The binder covered a surface of the target made of several strands and their adjoining loops, where an exposed phenylalanine lay among basic and polar side chains. The target was an unannotated protein from a freshwater metagenome, or possibly one domain of it.

Target sequence: MARTFNLGKPPRRLVQLHLDGSVVSLPPHCTPVMYQDKQVGFIGSSALHHELGPIALAVIKRNIPEDALLLAGDIPAAQELKLS

Starting sequence of the 94-residue minibinder: SSISAKELRGYKIDFKELMNIAKEGYPKNAETLRKAEAIFDEMYEKSKEGGVSRKEAEKYRDRIIKVLEEKEPELKNVKLNALDLFEDILEEIQ

Folding the sequences together gives this model.
Amino acid sequence: MARTFNLGKPPRRLVQLHLDGSVVSLPPHCTPVMYQDKQVGFIGSSALHHELGPIALAVIKRNIPEDALLLAGDIPAAQELKLS
Amino acid sequence: SSISAKELRGYKIDFKELMNIAKEGYPKNAETLRKAEAIFDEMYEKSKEGGVSRKEAEKYRDRIIKVLEEKEPELKNVKLNALDLFEDILEEIQ
């Protein structure tokens, strides 16, 4: 039985990604995010941050491990480390 | 063998977020994206009246995909994301 208590909590979550240092082009909106050759989400927006380098916001399936290494299109991407 | 409005609500939120992001990235396609969102909203309203069967969900999916495919090859990624979301919806239908 799927979510019966919160009336449709969304199955995806917003995460910040740190993209490989390729600054030639950022992934466009809705670029697929891949894990182990399967699409697990998509890019919301991306930017070149003056301190952090290339970053993006992405919508990722909730069941994807928080330490999973991802691809934003062909660009290697790491999820931002959450502090507990 | 159907998905209720309660079960579909999270997916409606996800689809709306996809549409908002798509409109930001592809503003000249905003009317096409509005049409796709309206079809999803129609499915959601139907789900309040006894749920949406697998066959009904597949028809709504196909209508949305046809709209996204119609004139805008640049919406390919939006289409792929919509298909991925519908795959999850169909898995919810027992």

Binder helix 1 ran from the target's Leu7–Pro11 loop past Arg12 and Phe42 to His29. Helix 4 met target Cys30, Pro32, Gln39 and Phe42 and formed salt bridges with Arg12 and Lys61. All structures were computer models, and effects on binding were predicted from them rather than measured. Each trial was built on and compared with the best design so far, called the reference.

Trial 1 mutated binder Glu7 to Ile in helix 1, and predicted binding improved. Neither residue held a steady contact with the target, so the contacts did not explain the gain. Ile7 entered the reference.

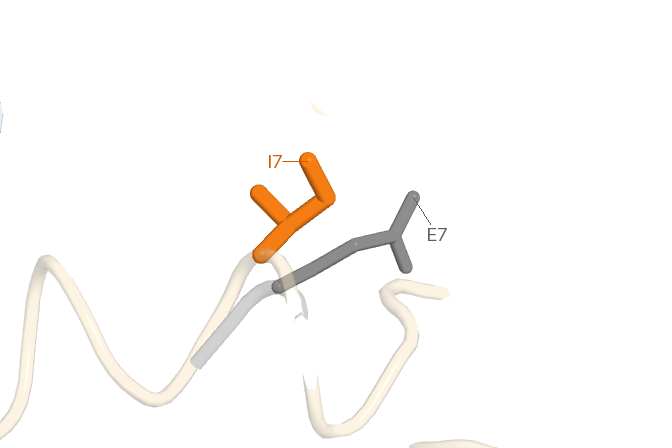
Glu7 to Ile, with the old side chain gray and the new one orange; target residues, blue in other close-ups, are too distant to appear. These views use one predicted model apiece and draw its polar contacts as dashes; only those that persist from model to model count as bonds in the text.

In trial 2, binder Asn81 to Phe in helix 4 was predicted to destabilize the complex severely. Asparagine had hydrogen-bonded to target Gln39 and the Cys30 backbone. The ring kept contact with Phe42 but exchanged those bonds for packing against Arg12 and Gly41. Nearby binder Asp84 and Leu85 lost contacts, suggesting that the site was crowded.

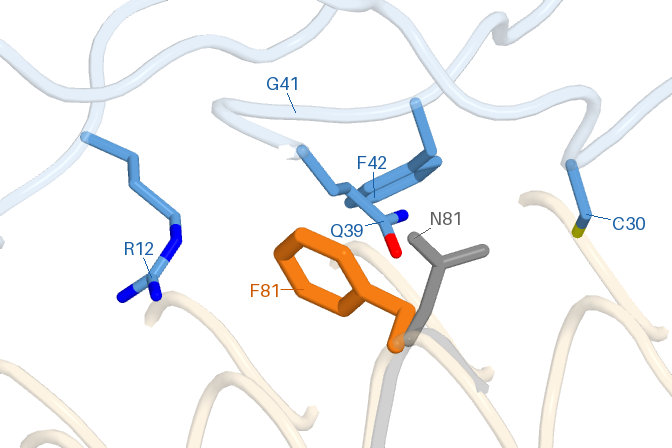
Asn81 to Phe, with target Arg12, Cys30, Gln39, Gly41 and Phe42.

Trial 3, binder Gly10 to Val in helix 1, reduced predicted binding. Glycine had skimmed the target loop from Gly8 to Pro11. Valine rested on Pro11, but binder Ile13 left target Pro10 and binder Asp14 lost its hydrogen bond to the target Arg12 backbone. Branching close to the main chain may have shifted the helix against the loop.

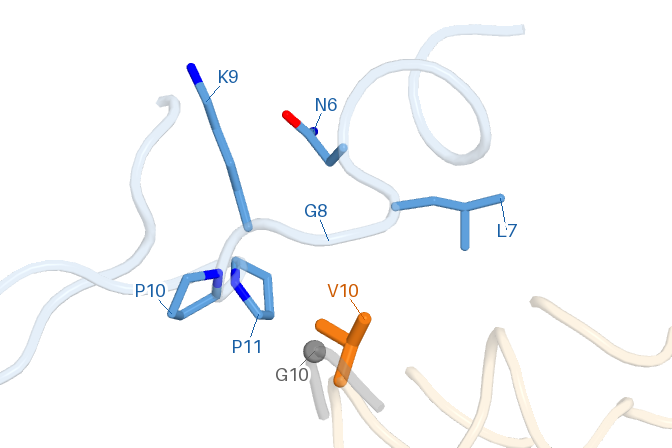
Gly10 to Val, beside the target loop from Asn6 to Pro11.

Binder Ile13 to Phe, also in helix 1, left predicted binding essentially unchanged in trial 4. Both side chains lay against target Pro10, which apparently accepted either an aliphatic or an aromatic partner. The reference kept Ile13.

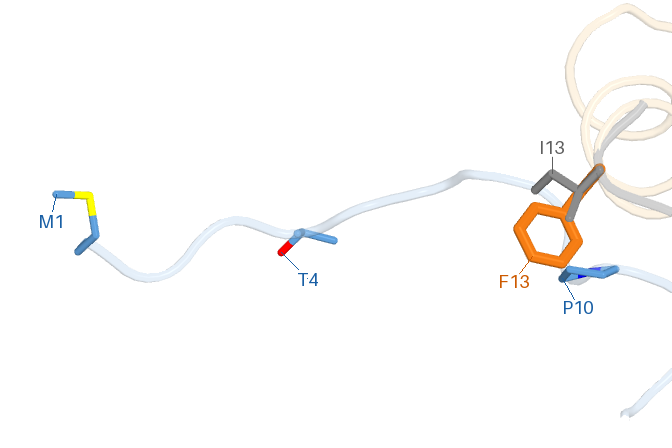
Ile13 to Phe, with target Met1, Thr4 and Pro10.

Trial 5 combined binder Leu18 to Tyr in helix 1 with Leu85 to Phe in helix 4, and the modelled interface deteriorated sharply. Tyr18 still met target Phe42, but Phe85 only grazed target Arg12, where leucine had packed. Binder Asp14 also lost its salt bridge to that arginine. The larger rings may have fitted poorly, though their effects could not be separated.

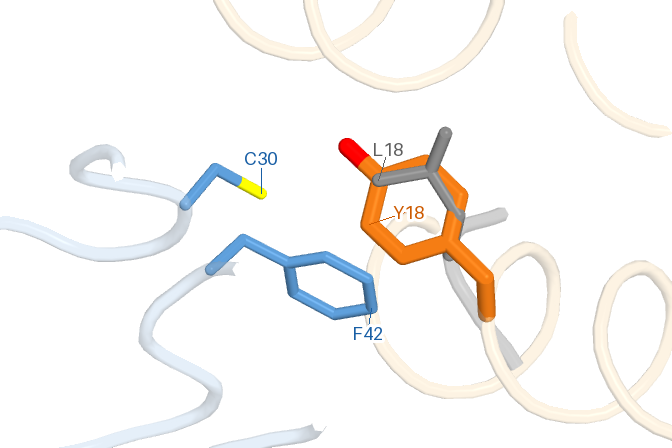
Leu18 to Tyr, with target Cys30 and Phe42.

In trial 6, binder Glu24 to Arg in helix 1 was predicted to be harmful. Both residues made only marginal contact with target His29, but the hydrogen bond from binder Tyr26 to the His29 backbone disappeared. The longer, oppositely charged side chain may therefore have acted indirectly.

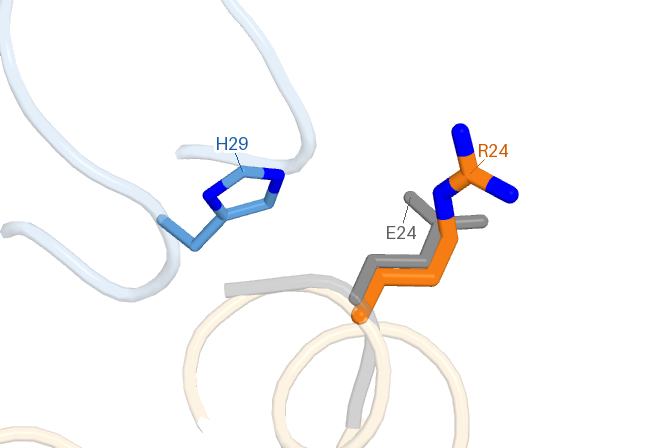
Glu24 to Arg, near target His29.

Trial 7 changed binder Asp88 to Tyr in helix 4, greatly reducing predicted binding. Aspartate had formed salt bridges with target Arg12 and Lys61, whereas tyrosine only packed against and hydrogen-bonded to Lys61. A neutral ring was probably a poor substitute for a negative charge between these basic residues.

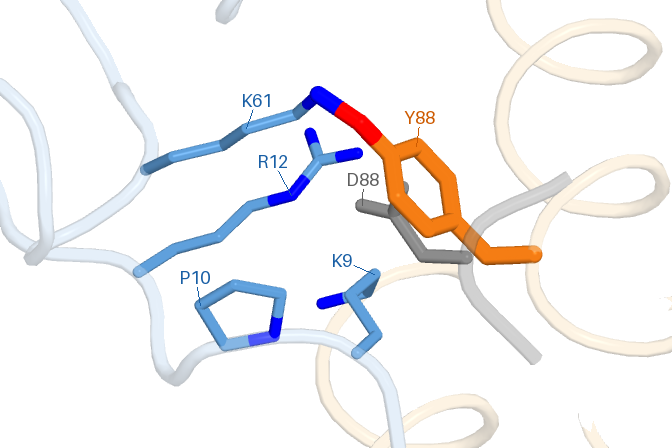
Asp88 to Tyr, with target Lys9, Pro10, Arg12 and Lys61.

With binder Gly10 to Ser in trial 8, the design was predicted to bind far worse. Serine found no lasting partner on the target loop. As with valine, binder Ile13 lost its packing on target Pro10, and binder Asp14 its bond to the target Arg12 backbone. The small polar group seemed to disturb its neighbours while supplying nothing in return.

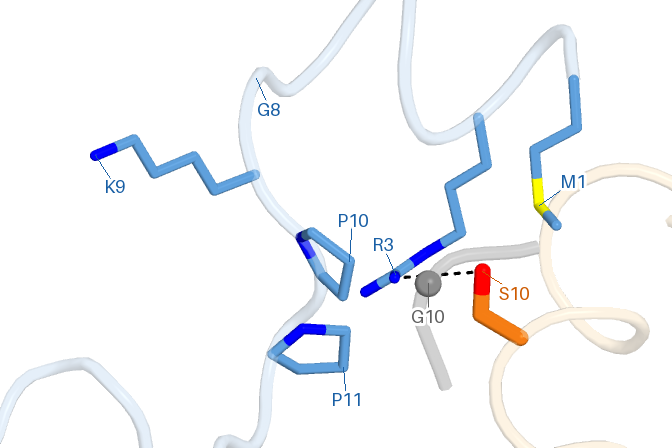
Gly10 to Ser, with target Met1, Arg3 and Gly8 through Pro11.

Trial 9 changed binder Asp84 to Asn in helix 4, and the modelled interface improved. Salt bridges to target Arg12 and Lys61 gave way to hydrogen bonds with Arg12 and the Gln39 backbone, while packing on Gln39 persisted. An amide can donate as well as accept hydrogen bonds, which may have suited this site better than a charge. Binder Ile7 also gained contact with target Leu7. Asn84 was carried forward.

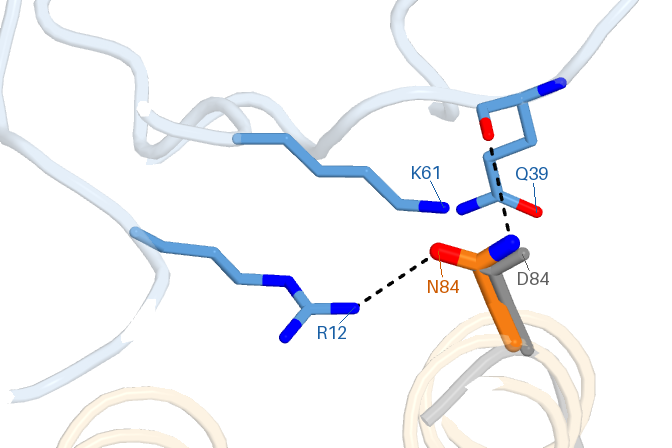
Asp84 to Asn, with target Arg12, Gln39 and Lys61.

Trial 10 paired binder Gly25 to Val, at the end of helix 1, with Tyr26 to Arg in the following loop, and was predicted to be very harmful. Valine packed against target His29, which glycine had only brushed, but arginine lost tyrosine's hydrogen bond to the His29 backbone and found no steady replacement. That loss plausibly contributed, although the Tyr26 mutation was not isolated.

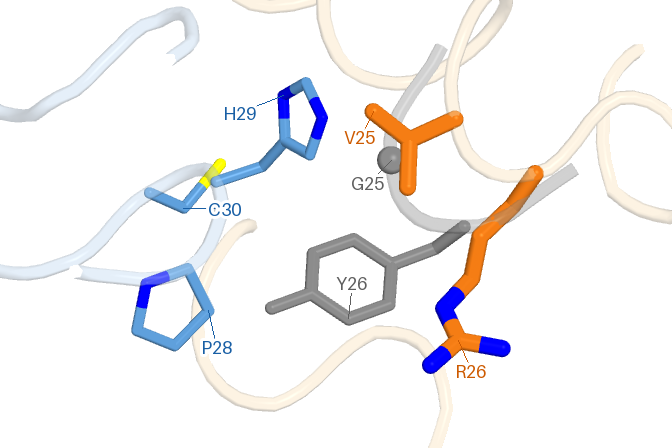
Gly25 to Val and Tyr26 to Arg, with target Pro28, His29 and Cys30.

Binder Gly25 to Tyr alone reduced predicted binding in trial 11. The ring settled against target His29 while binder Ile21 lost its contact there. As in the preceding trial, the salt bridge from binder Asp14 to target Arg12 broke, suggesting that bulk at position 25 shifted helix 1.

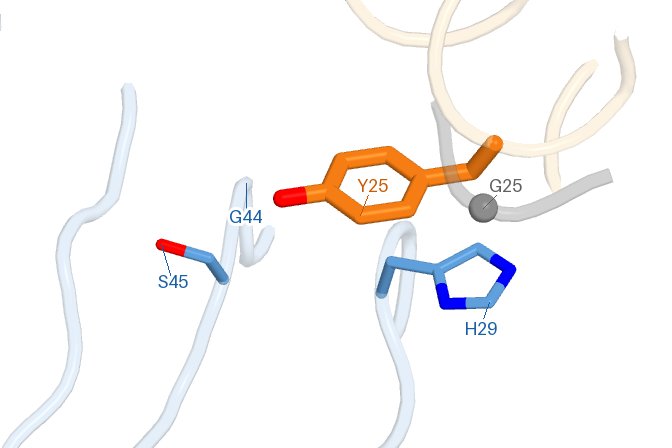
Gly25 to Tyr, with target His29, Gly44 and Ser45.

In trial 12, binder Arg9 to Phe in helix 1 and Asn84 to Leu in helix 4 were together predicted to destabilize the complex strongly. Position 9 stayed at the fringe of target Gly8. Leucine preserved packing on target Gln39 but could not make the amide's hydrogen bonds, a likely but unproven cause of the decline.

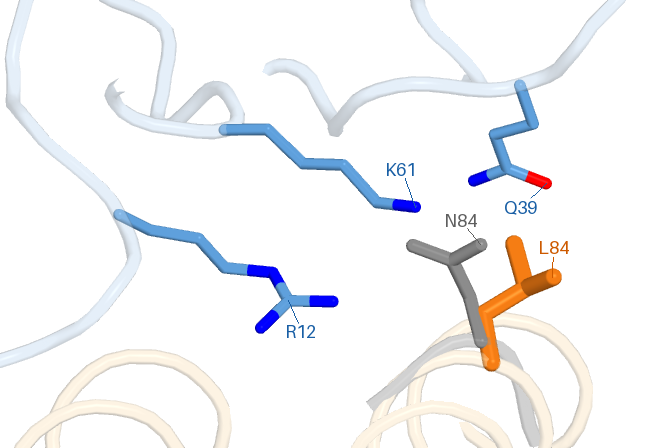
Asn84 to Leu, with target Arg12, Gln39 and Lys61.

Trial 13, binder Lys6 to Glu in helix 1 with Leu80 to Lys in helix 4, was predicted to be harmless but brought no clear gain. Position 6 still leaned on target Leu7, though its main-chain hydrogen bond with Gly8 was lost. Position 80 remained peripheral to target Pro32 and Gln39. Neither mutation was retained.

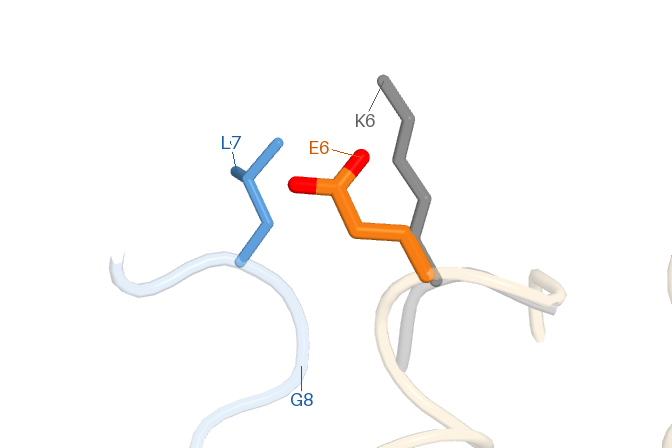
Lys6 to Glu, with target Leu7 and Gly8.

When trial 14 changed binder Asp14 to Leu in helix 1, the modelled interface deteriorated. Leucine lay against target Arg12 and Phe42 but gave up the salt bridge and backbone hydrogen bond to Arg12. Binder Tyr11 and Ile13 also came away from the target's loop prolines. Added hydrophobic contact apparently did not repay these losses.

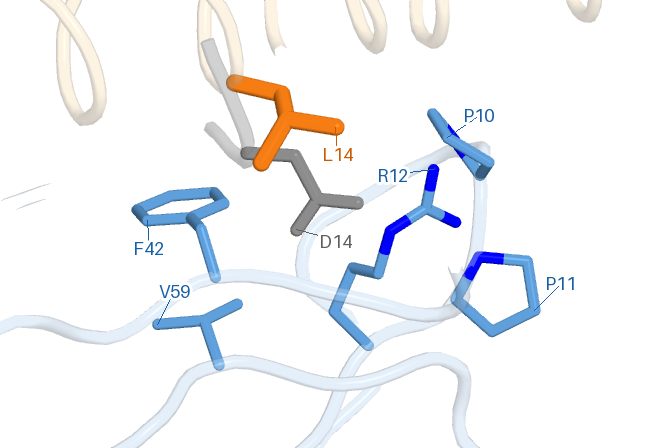
Asp14 to Leu, with target Pro10, Pro11, Arg12, Phe42 and Val59.

Trial 15 combined binder Gly10 to Leu in helix 1 with Asn81 to Ala in helix 4, and the design was predicted to bind better. Leucine packed against target Gly8 and Lys9 without the losses at binder Ile13 and Asp14 seen with valine and serine, perhaps because its longer side chain could reach along the loop. Alanine kept contact with target Phe42 but gave up asparagine's hydrogen bonds. Neither mutation could be credited alone, and both entered the reference.

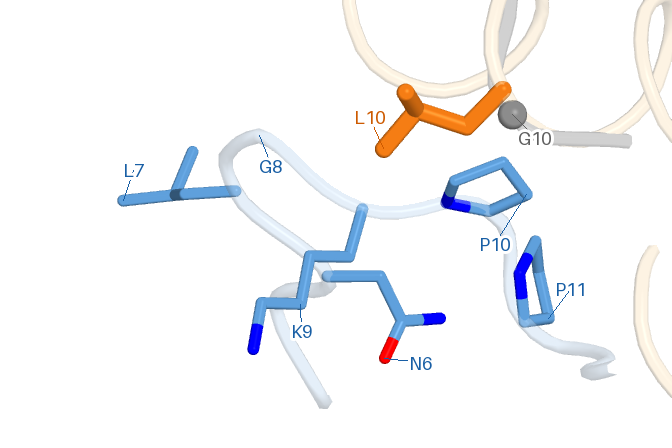
Gly10 to Leu, beside the target loop from Asn6 to Pro11.

In trial 16, binder Tyr11 to Trp in helix 1 left predicted binding about the same. Either ring covered target Pro11, consistent with the common pairing of aromatics and proline. Binder Asp14 lost its salt bridge to target Arg12 at no evident net cost. Tyr11 stayed in the reference.

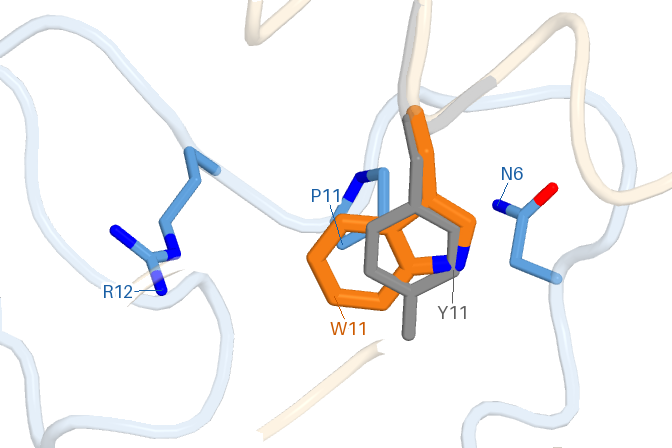
Tyr11 to Trp, with target Asn6, Pro11 and Arg12.

Trial 17 changed binder Leu80 to Ser and Ala81 to Tyr in helix 4, and predicted binding was greatly reduced. Serine gained a hydrogen bond to target Gln39, while tyrosine bonded to Arg12 and spread over Arg12, Gln39, Gly41 and Phe42. However, binder Glu24 and Tyr26 lost packing on target His29, as did binder Asn84 on target Gln39. The resemblance to trial 2 suggested crowding at position 81, although serine may have contributed.

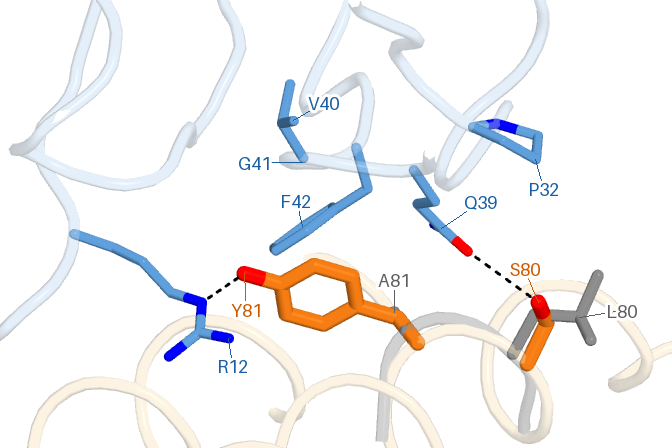
Leu80 to Ser and Ala81 to Tyr, with target Arg12, Pro32 and Gln39 through Phe42.

The best design came from trial 15 and carried Glu7 to Ile, Gly10 to Leu, Asn81 to Ala and Asp84 to Asn. It was predicted to bind far better than the starting design. Its interface was modelled with confidence, and binder Ile7 now rested against target Phe5.

Final sequence: SSISAKILRLYKIDFKELMNIAKEGYPKNAETLRKAEAIFDEMYEKSKEGGVSRKEAEKYRDRIIKVLEEKEPELKNVKLAALNLFEDILEEIQ

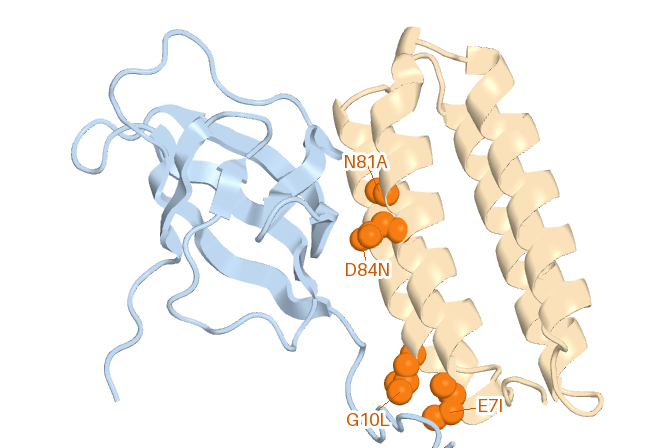
The final complex, with the target pale blue, the binder pale orange and the side chains that differ from the start as orange spheres.

Overall, the predictions favored polar partners for target Arg12, Gln39 and Lys61: aspartates at binder positions 14 and 88 and an amide at 84. Target Phe42 was covered by the aliphatic binder residues Leu18, Ile21 and Ala81, while target His29 was best served by keeping binder Glu24, Gly25 and the hydrogen-bonding Tyr26. Along the target's Phe5–Pro11 loop, the models favored binder Ile7, accepted either aromatic tried at 11 and either hydrophobic residue at 13, and preferred Leu10 in combination with Ala81. They disfavored valine or serine at 10, bulk at 25, aromatic rings at 81 or at 18 and 85 together, and trading the polar contacts with target Arg12 for hydrophobic packing.